Mutating a minibinder against a DUF6129 domain

The target was a DUF6129 domain-containing protein from Gammaproteobacteria.

Target sequence: MLNEARIDEIVSLVSQRGLDESCVAMLRQTYDDTHFTYCMDDDMNASRPFKSCEGFNVYLVSSADHCSTLTPDPELASGLVLAEVIEE

Starting binder sequence: NAGLTVPQQVERLVGRIEEEFERQERELAPFRPFQHLVRDLRPIMERLVAEFRREAGTSRQAVEILLSIMFVLQESFFDIAQLVAADQRRRNQ

A model of the two together, with the target as the first chain:
Amino acid sequence: MLNEARIDEIVSLVSQRGLDESCVAMLRQTYDDTHFTYCMDDDMNASRPFKSCEGFNVYLVSSADHCSTLTPDPELASGLVLAEVIEE
Amino acid sequence: NAGLTVPQQVERLVGRIEEEFERQERELAPFRPFQHLVRDLRPIMERLVAEFRREAGTSRQAVEILLSIMFVLQESFFDIAQLVAADQRRRNQ
């Protein structure tokens, strides 16, 4: 079940390991009831993140029948987008 | 560097899909029995991108379609990787 406590747990794991393909694979195995999408924050086109972290942003999605809709509400969310922020 | 137009969002997605296929083809080169799964995924992804080009009318809609397509792509490759890993564990017993 996705909630703010679960989201905080996931954020802590990502912050500790660093966000990359390997990290997301571990999340998919650990939280098999949660959908994960990994992308670049530029792909979000200035959408407002649910949580801003160092090096990445977190967005919430509600997924049904392979369609993802952004939601601000953790109780409606079935997955996370973990969006890497590239600093110059 | 303001937000992207819808055509720009589409072209960035196309680029990311191709980069992912190139990476996965390299990683699966030693695992010949699984290479057809990557080959068969390409036309599916091409069809999804073609639908994206036709359907996205707003920047918000384009982001959501992009996320849906990225999810399919990443889940498909995650599933392939799991099949390869399970096969490798079985051979090592």

All structures and binding changes were computed with a model, not measured in the laboratory.

The first mutant, L4->G, E64->D and L67->I, was predicted to be severely impaired relative to the starting design, the initial reference. In that design, binder L4 hydrogen-bonded through the backbone to target N45. On the binder's third helix, E64 hydrogen-bonded to the target's L70 backbone, and L67 nestled against target M44, L70 and V81. The mutant could not be placed reliably. A shortened acid or a β-branched side chain may have spoiled the fit.

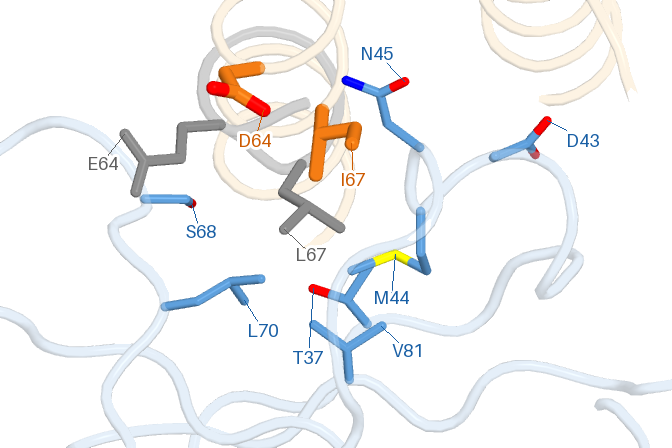
L67->I and E64->D near target M44, L70 and V81, with old side chains gray, new ones orange and target residues blue. Only one of the repeated predictions is pictured each time, with dashes for its possible hydrogen bonds; only those that persist from model to model count as bonds in the text.

After L66->Y, M70->V and Q74->V, predicted affinity was far lower, and no dependable complex emerged. Binder L66 had rested on target D43, while M70 only grazed target T37 and Y38. Binder Q74 had hydrogen-bonded to target R28 and the Y38 backbone. A valine side chain can form neither bond, making this a plausible cause.

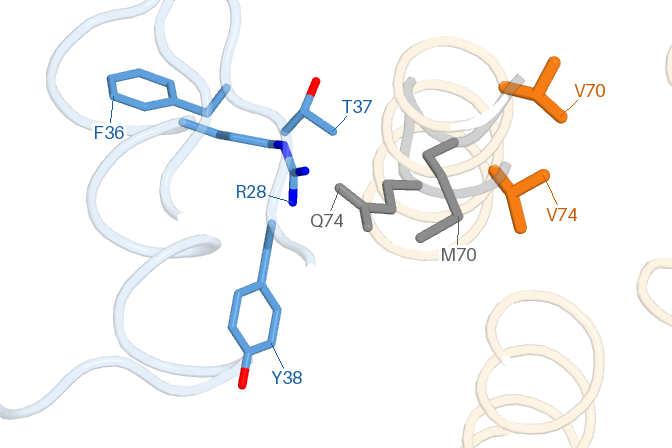
Q74->V and M70->V, overlaid on the reference pose, near target R28, T37 and Y38.

The modeled complex suggested that L37->K with F71->N greatly loosened binding. Binder position 37, in the second helix, had no lasting target contact either way. Binder F71 had packed against target H35, which asparagine merely brushed. New packing appeared on target H66 and T37, but binder R12 lost its salt bridges to target D42 and D43. The lysine may have acted indirectly, by disturbing the binder's fold.

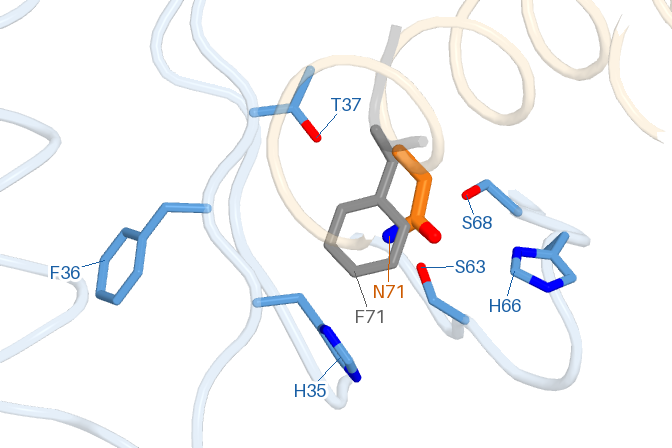
F71->N beside target H35, S63, H66 and S68.

With Q74->R and F78->S in place, the binder was expected to bind much worse, and its position became uncertain. Arginine put a positive charge where glutamine had bonded to the positive target R28. Serine removed the ring that had covered target A25, R28 and Q29. Either repulsion or lost packing could account for the result.

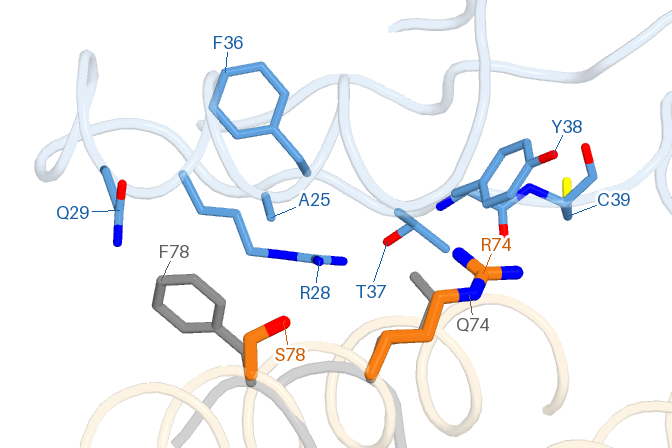
Q74->R and F78->S, overlaid on the reference pose, near target A25, R28, Q29 and Y38.

The E64->D, S68->N variant engaged the target far less strongly than the reference in the prediction, with no reliable pose. Binder E64 and S68 had hydrogen-bonded to the backbone of target L70 and S68, respectively, both in one strand. Backbone partners have little freedom to move, so changing a side chain's reach may have broken these bonds.

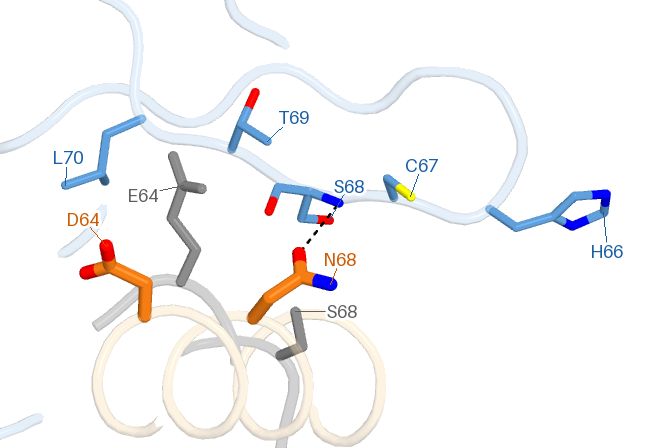
S68->N and E64->D beside target S68, T69 and L70.

For mutant L4->I, E75->K, computed binding was sharply diminished. Binder L4's bond to target N45 disappeared, and the charge reversal removed E75's salt bridge to target R28. The binder shifted, the lysine settled against target H35 and S63, and binder R16 lost its hold on target D43. Repulsion from R28 may have contributed.

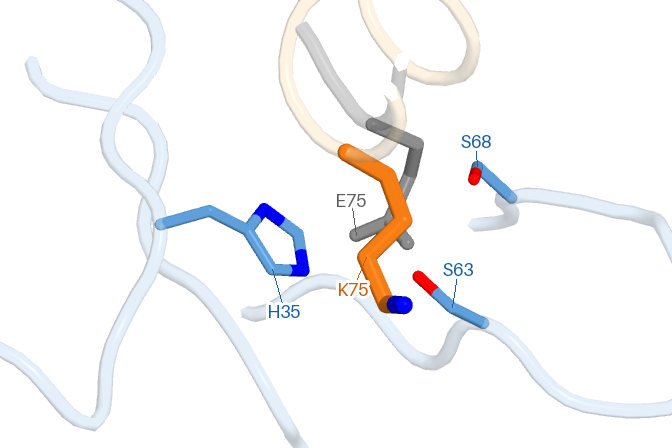
E75->K near target H35, S63 and S68, with the reference binder overlaid on the new pose.

Q9->P with E64->S gave a large predicted impairment and no credible placement. Binder Q9 had only skimmed target D43 and N45, but it lay in the first helix, which proline could distort. Serine was probably too short to reproduce E64's packing on target T69 and its bond to the L70 backbone.

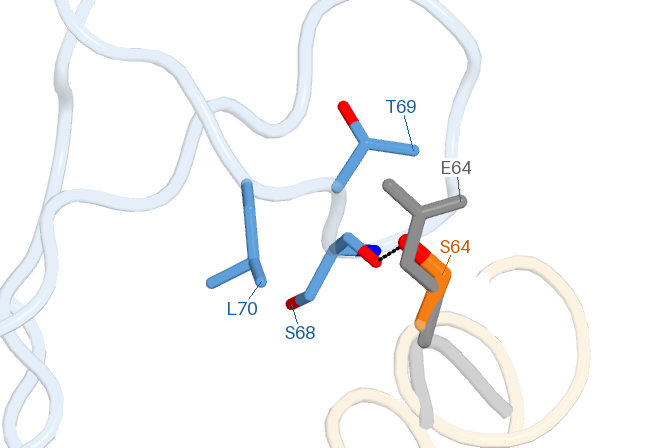
E64->S beside target S68, T69 and L70.

After R16->M, R23->K and V63->S, modeled affinity fell steeply. Binder R16 and R23, on the first helix, had formed salt bridges with target D43 and E21. Neither replacement kept a stable contact, and binder R12's bridges also vanished. The new serine retained valine's contact with target M44 and added hydrogen bonds to N45 and the D43 and M44 backbone, but these apparently could not offset the lost charge pairs.

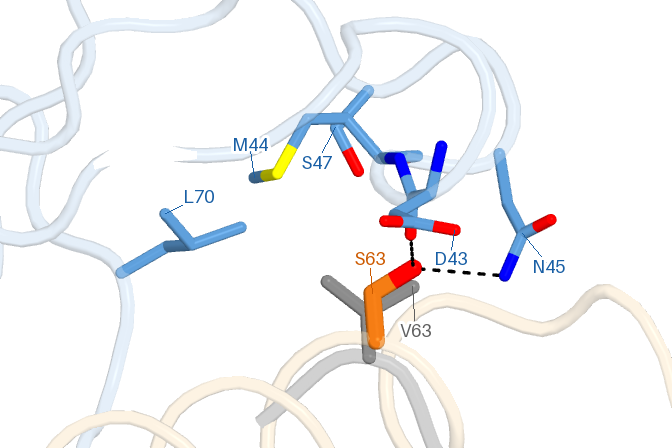
V63->S among target D43, M44 and N45.

The model suggested that L67->M with F78->E loosened binding considerably, leaving the complex unresolved. Methionine is hydrophobic, but longer and more flexible than the leucine that had fitted against target M44, L70 and V81. Glutamate might in principle have paired with target R28, yet could not supply phenylalanine's broad surface. The two effects could not be separated.

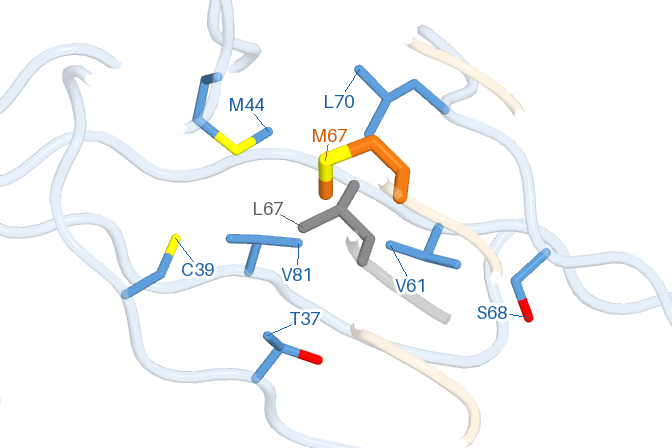
L67->M near target M44, L70 and V81.

With F71->N and V72->Y in place, the binder was expected to bind much better. Binder N71 exchanged the old packing on target H35 for a hydrogen bond to target T37. Y72 packed on target H66, where valine had made no lasting contact. Binder E75 gave up target R28 and hydrogen-bonded to H35, while binder S68 gained a bond to the H66 backbone. Since F71->N had fared badly alongside L37->K, its value apparently depended on its companion, or the lysine had masked it. This mutant became the reference, and both mutations were carried forward.

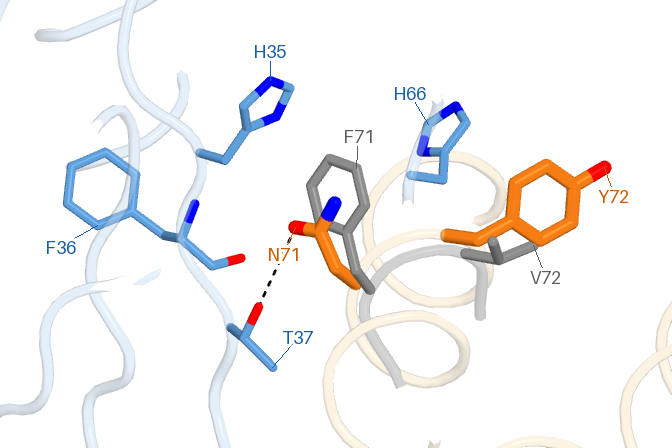
F71->N and V72->Y beside target H35, T37 and H66.

The Q9->T, Q74->Y variant was predicted to engage the target far less strongly than the new reference, and had no trustworthy pose. Binder Q9 had by now come to rest on target N45, and threonine was shorter and less suited to a helix. Tyrosine was probably too bulky to reproduce Q74's bonds to target R28 and the Y38 backbone.

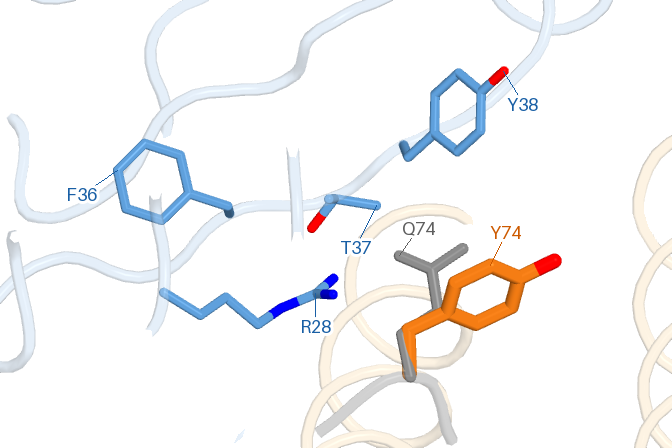
Q74->Y, overlaid on the reference pose, near target R28, T37 and Y38.

For mutant R42->Y, G57->R, L66->F, predicted binding was enhanced. Binder positions 42, in the second helix, and 57, in a loop, had no persistent target contact before or after. F66 kept leucine's packing on target D43 and extended it to C39. The larger surface may have helped, although indirect effects of the other mutations remained possible. All three were carried forward in the new reference.

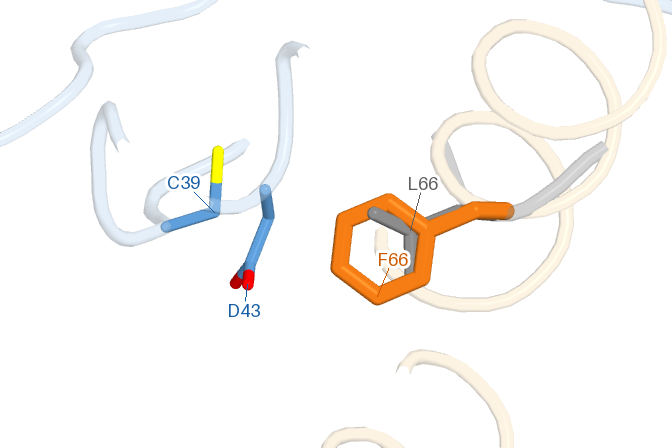
L66->F against target C39 and D43.

R12->H, L13->S and Q74->D together produced a severe predicted impairment. Binder H12 gained a hydrogen bond to target D43, but S13 lost leucine's packing on that residue. D74 formed a salt bridge with target R28 while giving up glutamine's contacts with Y38. The bonds from binder N71 to target T37 and binder Q82 to target Q29 also disappeared. A complementary charge did not appear to replace this network.

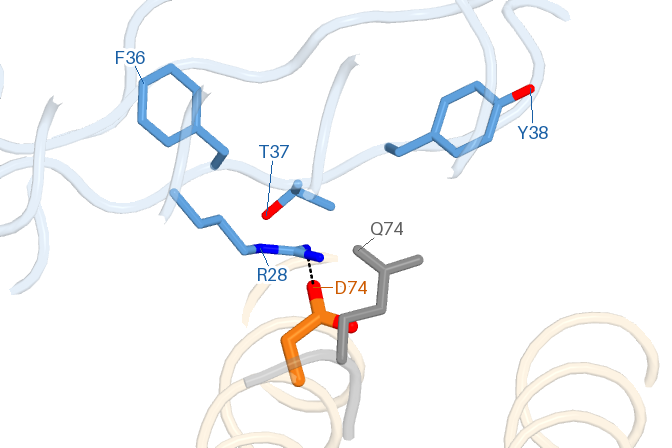
Q74->D near target R28, T37 and Y38.

After E20->D, L67->M and E75->R, computed affinity was much lower, with no convincing complex. Aspartate kept the negative charge that binder E20 had placed near target E21, and methionine altered the hydrophobic contact at position 67. Arginine replaced the acid that had bonded to target H35 and may also have been repelled by target R28.

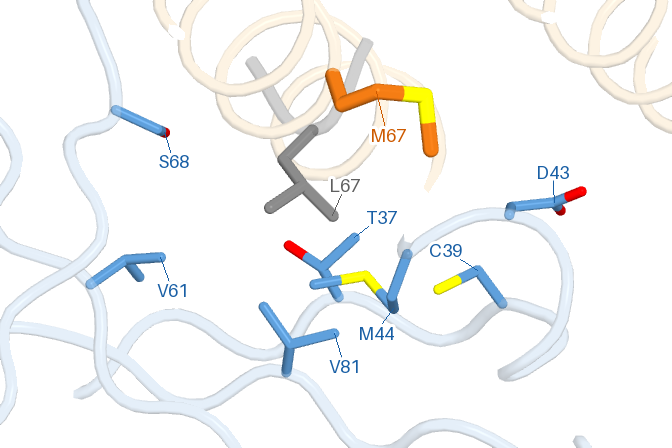
L67->M, overlaid on the reference pose, near target M44, V61 and V81.

The modeled complex suggested that Q24->N, R60->Y and F66->N left binding about unchanged. Binder Q24 had scarcely reached target E21, so little was lost there. Y60 traded arginine's bond to the target's L70 backbone for packing on L70. N66 gave up most of the ring's contact with target C39 and D43, while binder R16 gained packing on target M40. Either the gains offset the losses or the ring at 66 mattered little. The reference was retained.

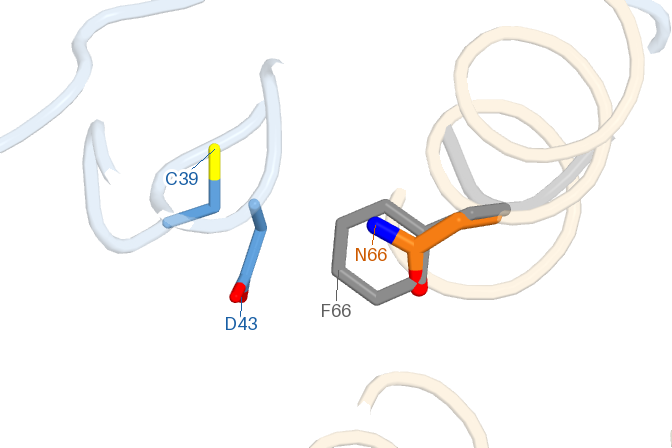
F66->N beside target C39 and D43.

With R60->T, E64->L and Q74->N in place, the binder was expected to bind far worse. Positions 60 and 64 both lost their hydrogen bonds to the target's L70 backbone, although leucine still touched T69. The shorter amide of N74 bonded to the backbone of target F36 instead of R28 and Y38. Binder N71 lost target T37, and F78 lost target R28 and Q29, suggesting that the third helix sat less snugly.

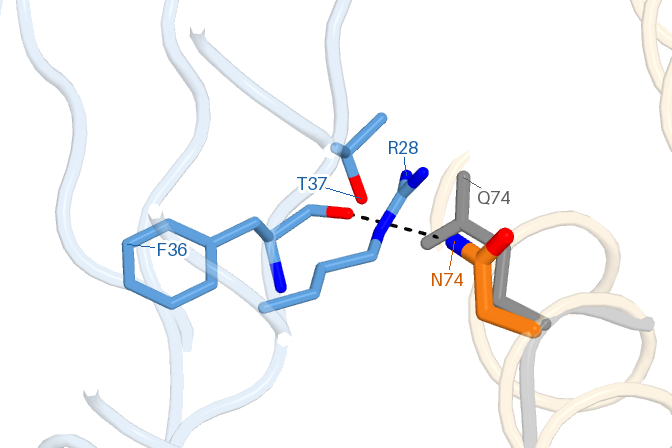
Q74->N near target R28, F36 and T37, with the reference binder overlaid on the new pose.

The R16->K, S68->Y variant was predicted to engage the target about as strongly as the reference. Binder K16 preserved the salt bridge to target D43, and binder R12 formed one too. Y68 exchanged serine's hydrogen bonds to target S68 for packing on target H66 and C67. Conserved charge and substitute packing probably explained the tolerance. Neither mutation was carried forward.

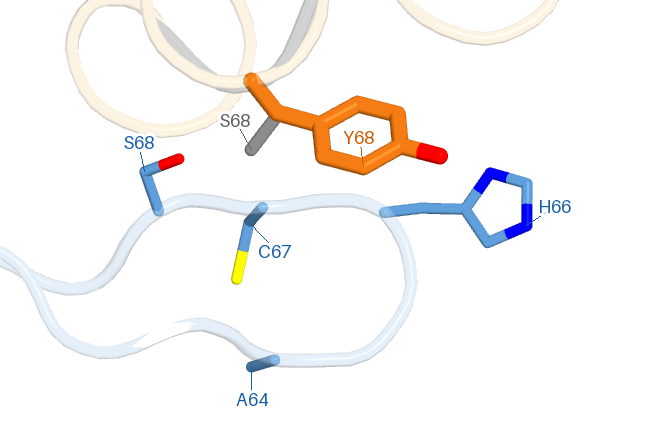
S68->Y beside target H66, C67 and S68.

For mutant E20->D, L67->M, Q82->N, modeled binding was greatly diminished, and the pose was uncertain. Aspartate left the like charge near target E21 in place, and asparagine may have been too short to keep Q82's bond to target Q29. L67->M had now appeared in three heavily impaired mutants, which cast suspicion on it, though it was never tested alone.

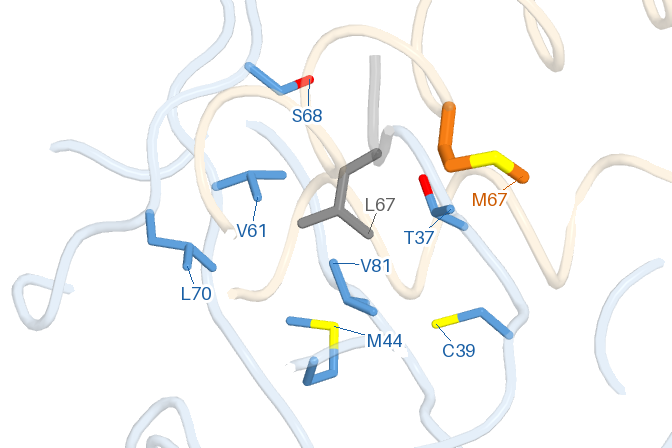
L67->M, overlaid on the reference pose, near target M44, L70 and V81.

The best design overall carried R42->Y, G57->R, L66->F, F71->N and V72->Y. It had a confidently modeled interface and was predicted to bind far better than the starting design.

Final binder sequence: NAGLTVPQQVERLVGRIEEEFERQERELAPFRPFQHLVRDLYPIMERLVAEFRREARTSRQAVEIFLSIMNYLQESFFDIAQLVAADQRRRNQ

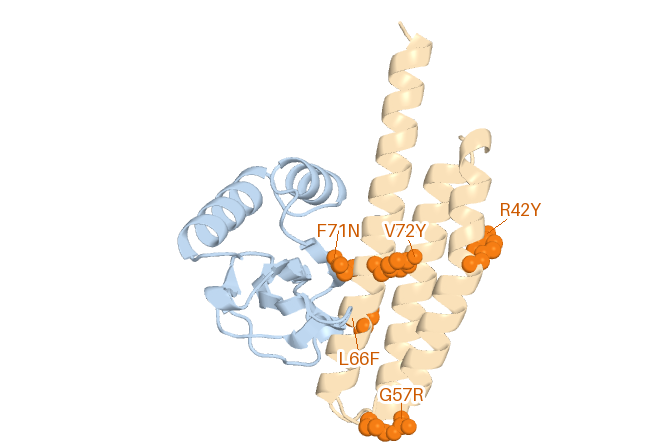
The final complex, with the target pale blue, the binder pale orange and the side chains that differ from the start as orange spheres.

The predictions favored a binder whose third helix combined fitted hydrophobic side chains with polar ones of the right reach, although no mutation was tested singly. Binder V63 and L67 covered target M44, with L67 also meeting L70 and V81, and F78 covered target A25, R28 and Q29. Binder E64 reached the target's L70 backbone, and Q74 linked target R28 and Y38. Every mutant altering 64, 67, 74 or 78 fared much worse, even with conservative replacements.

The largest predicted gain came from pairing a small amide at 71, bonded to target T37, with an aromatic residue at 72, although the latter's contact with target H66 was not a steady feature of the final model. The models also favored an acid at 75 near target H35, and positive residues at 16 and 23 facing target D43 and E21. Binder positions 60, 66 and 68 accepted quite different side chains in some combinations. The predictions argued against positive charge at 74 or 75 near target R28, proline in the first helix, and shortening the side chains at 64 and 74 that reached the target's backbone.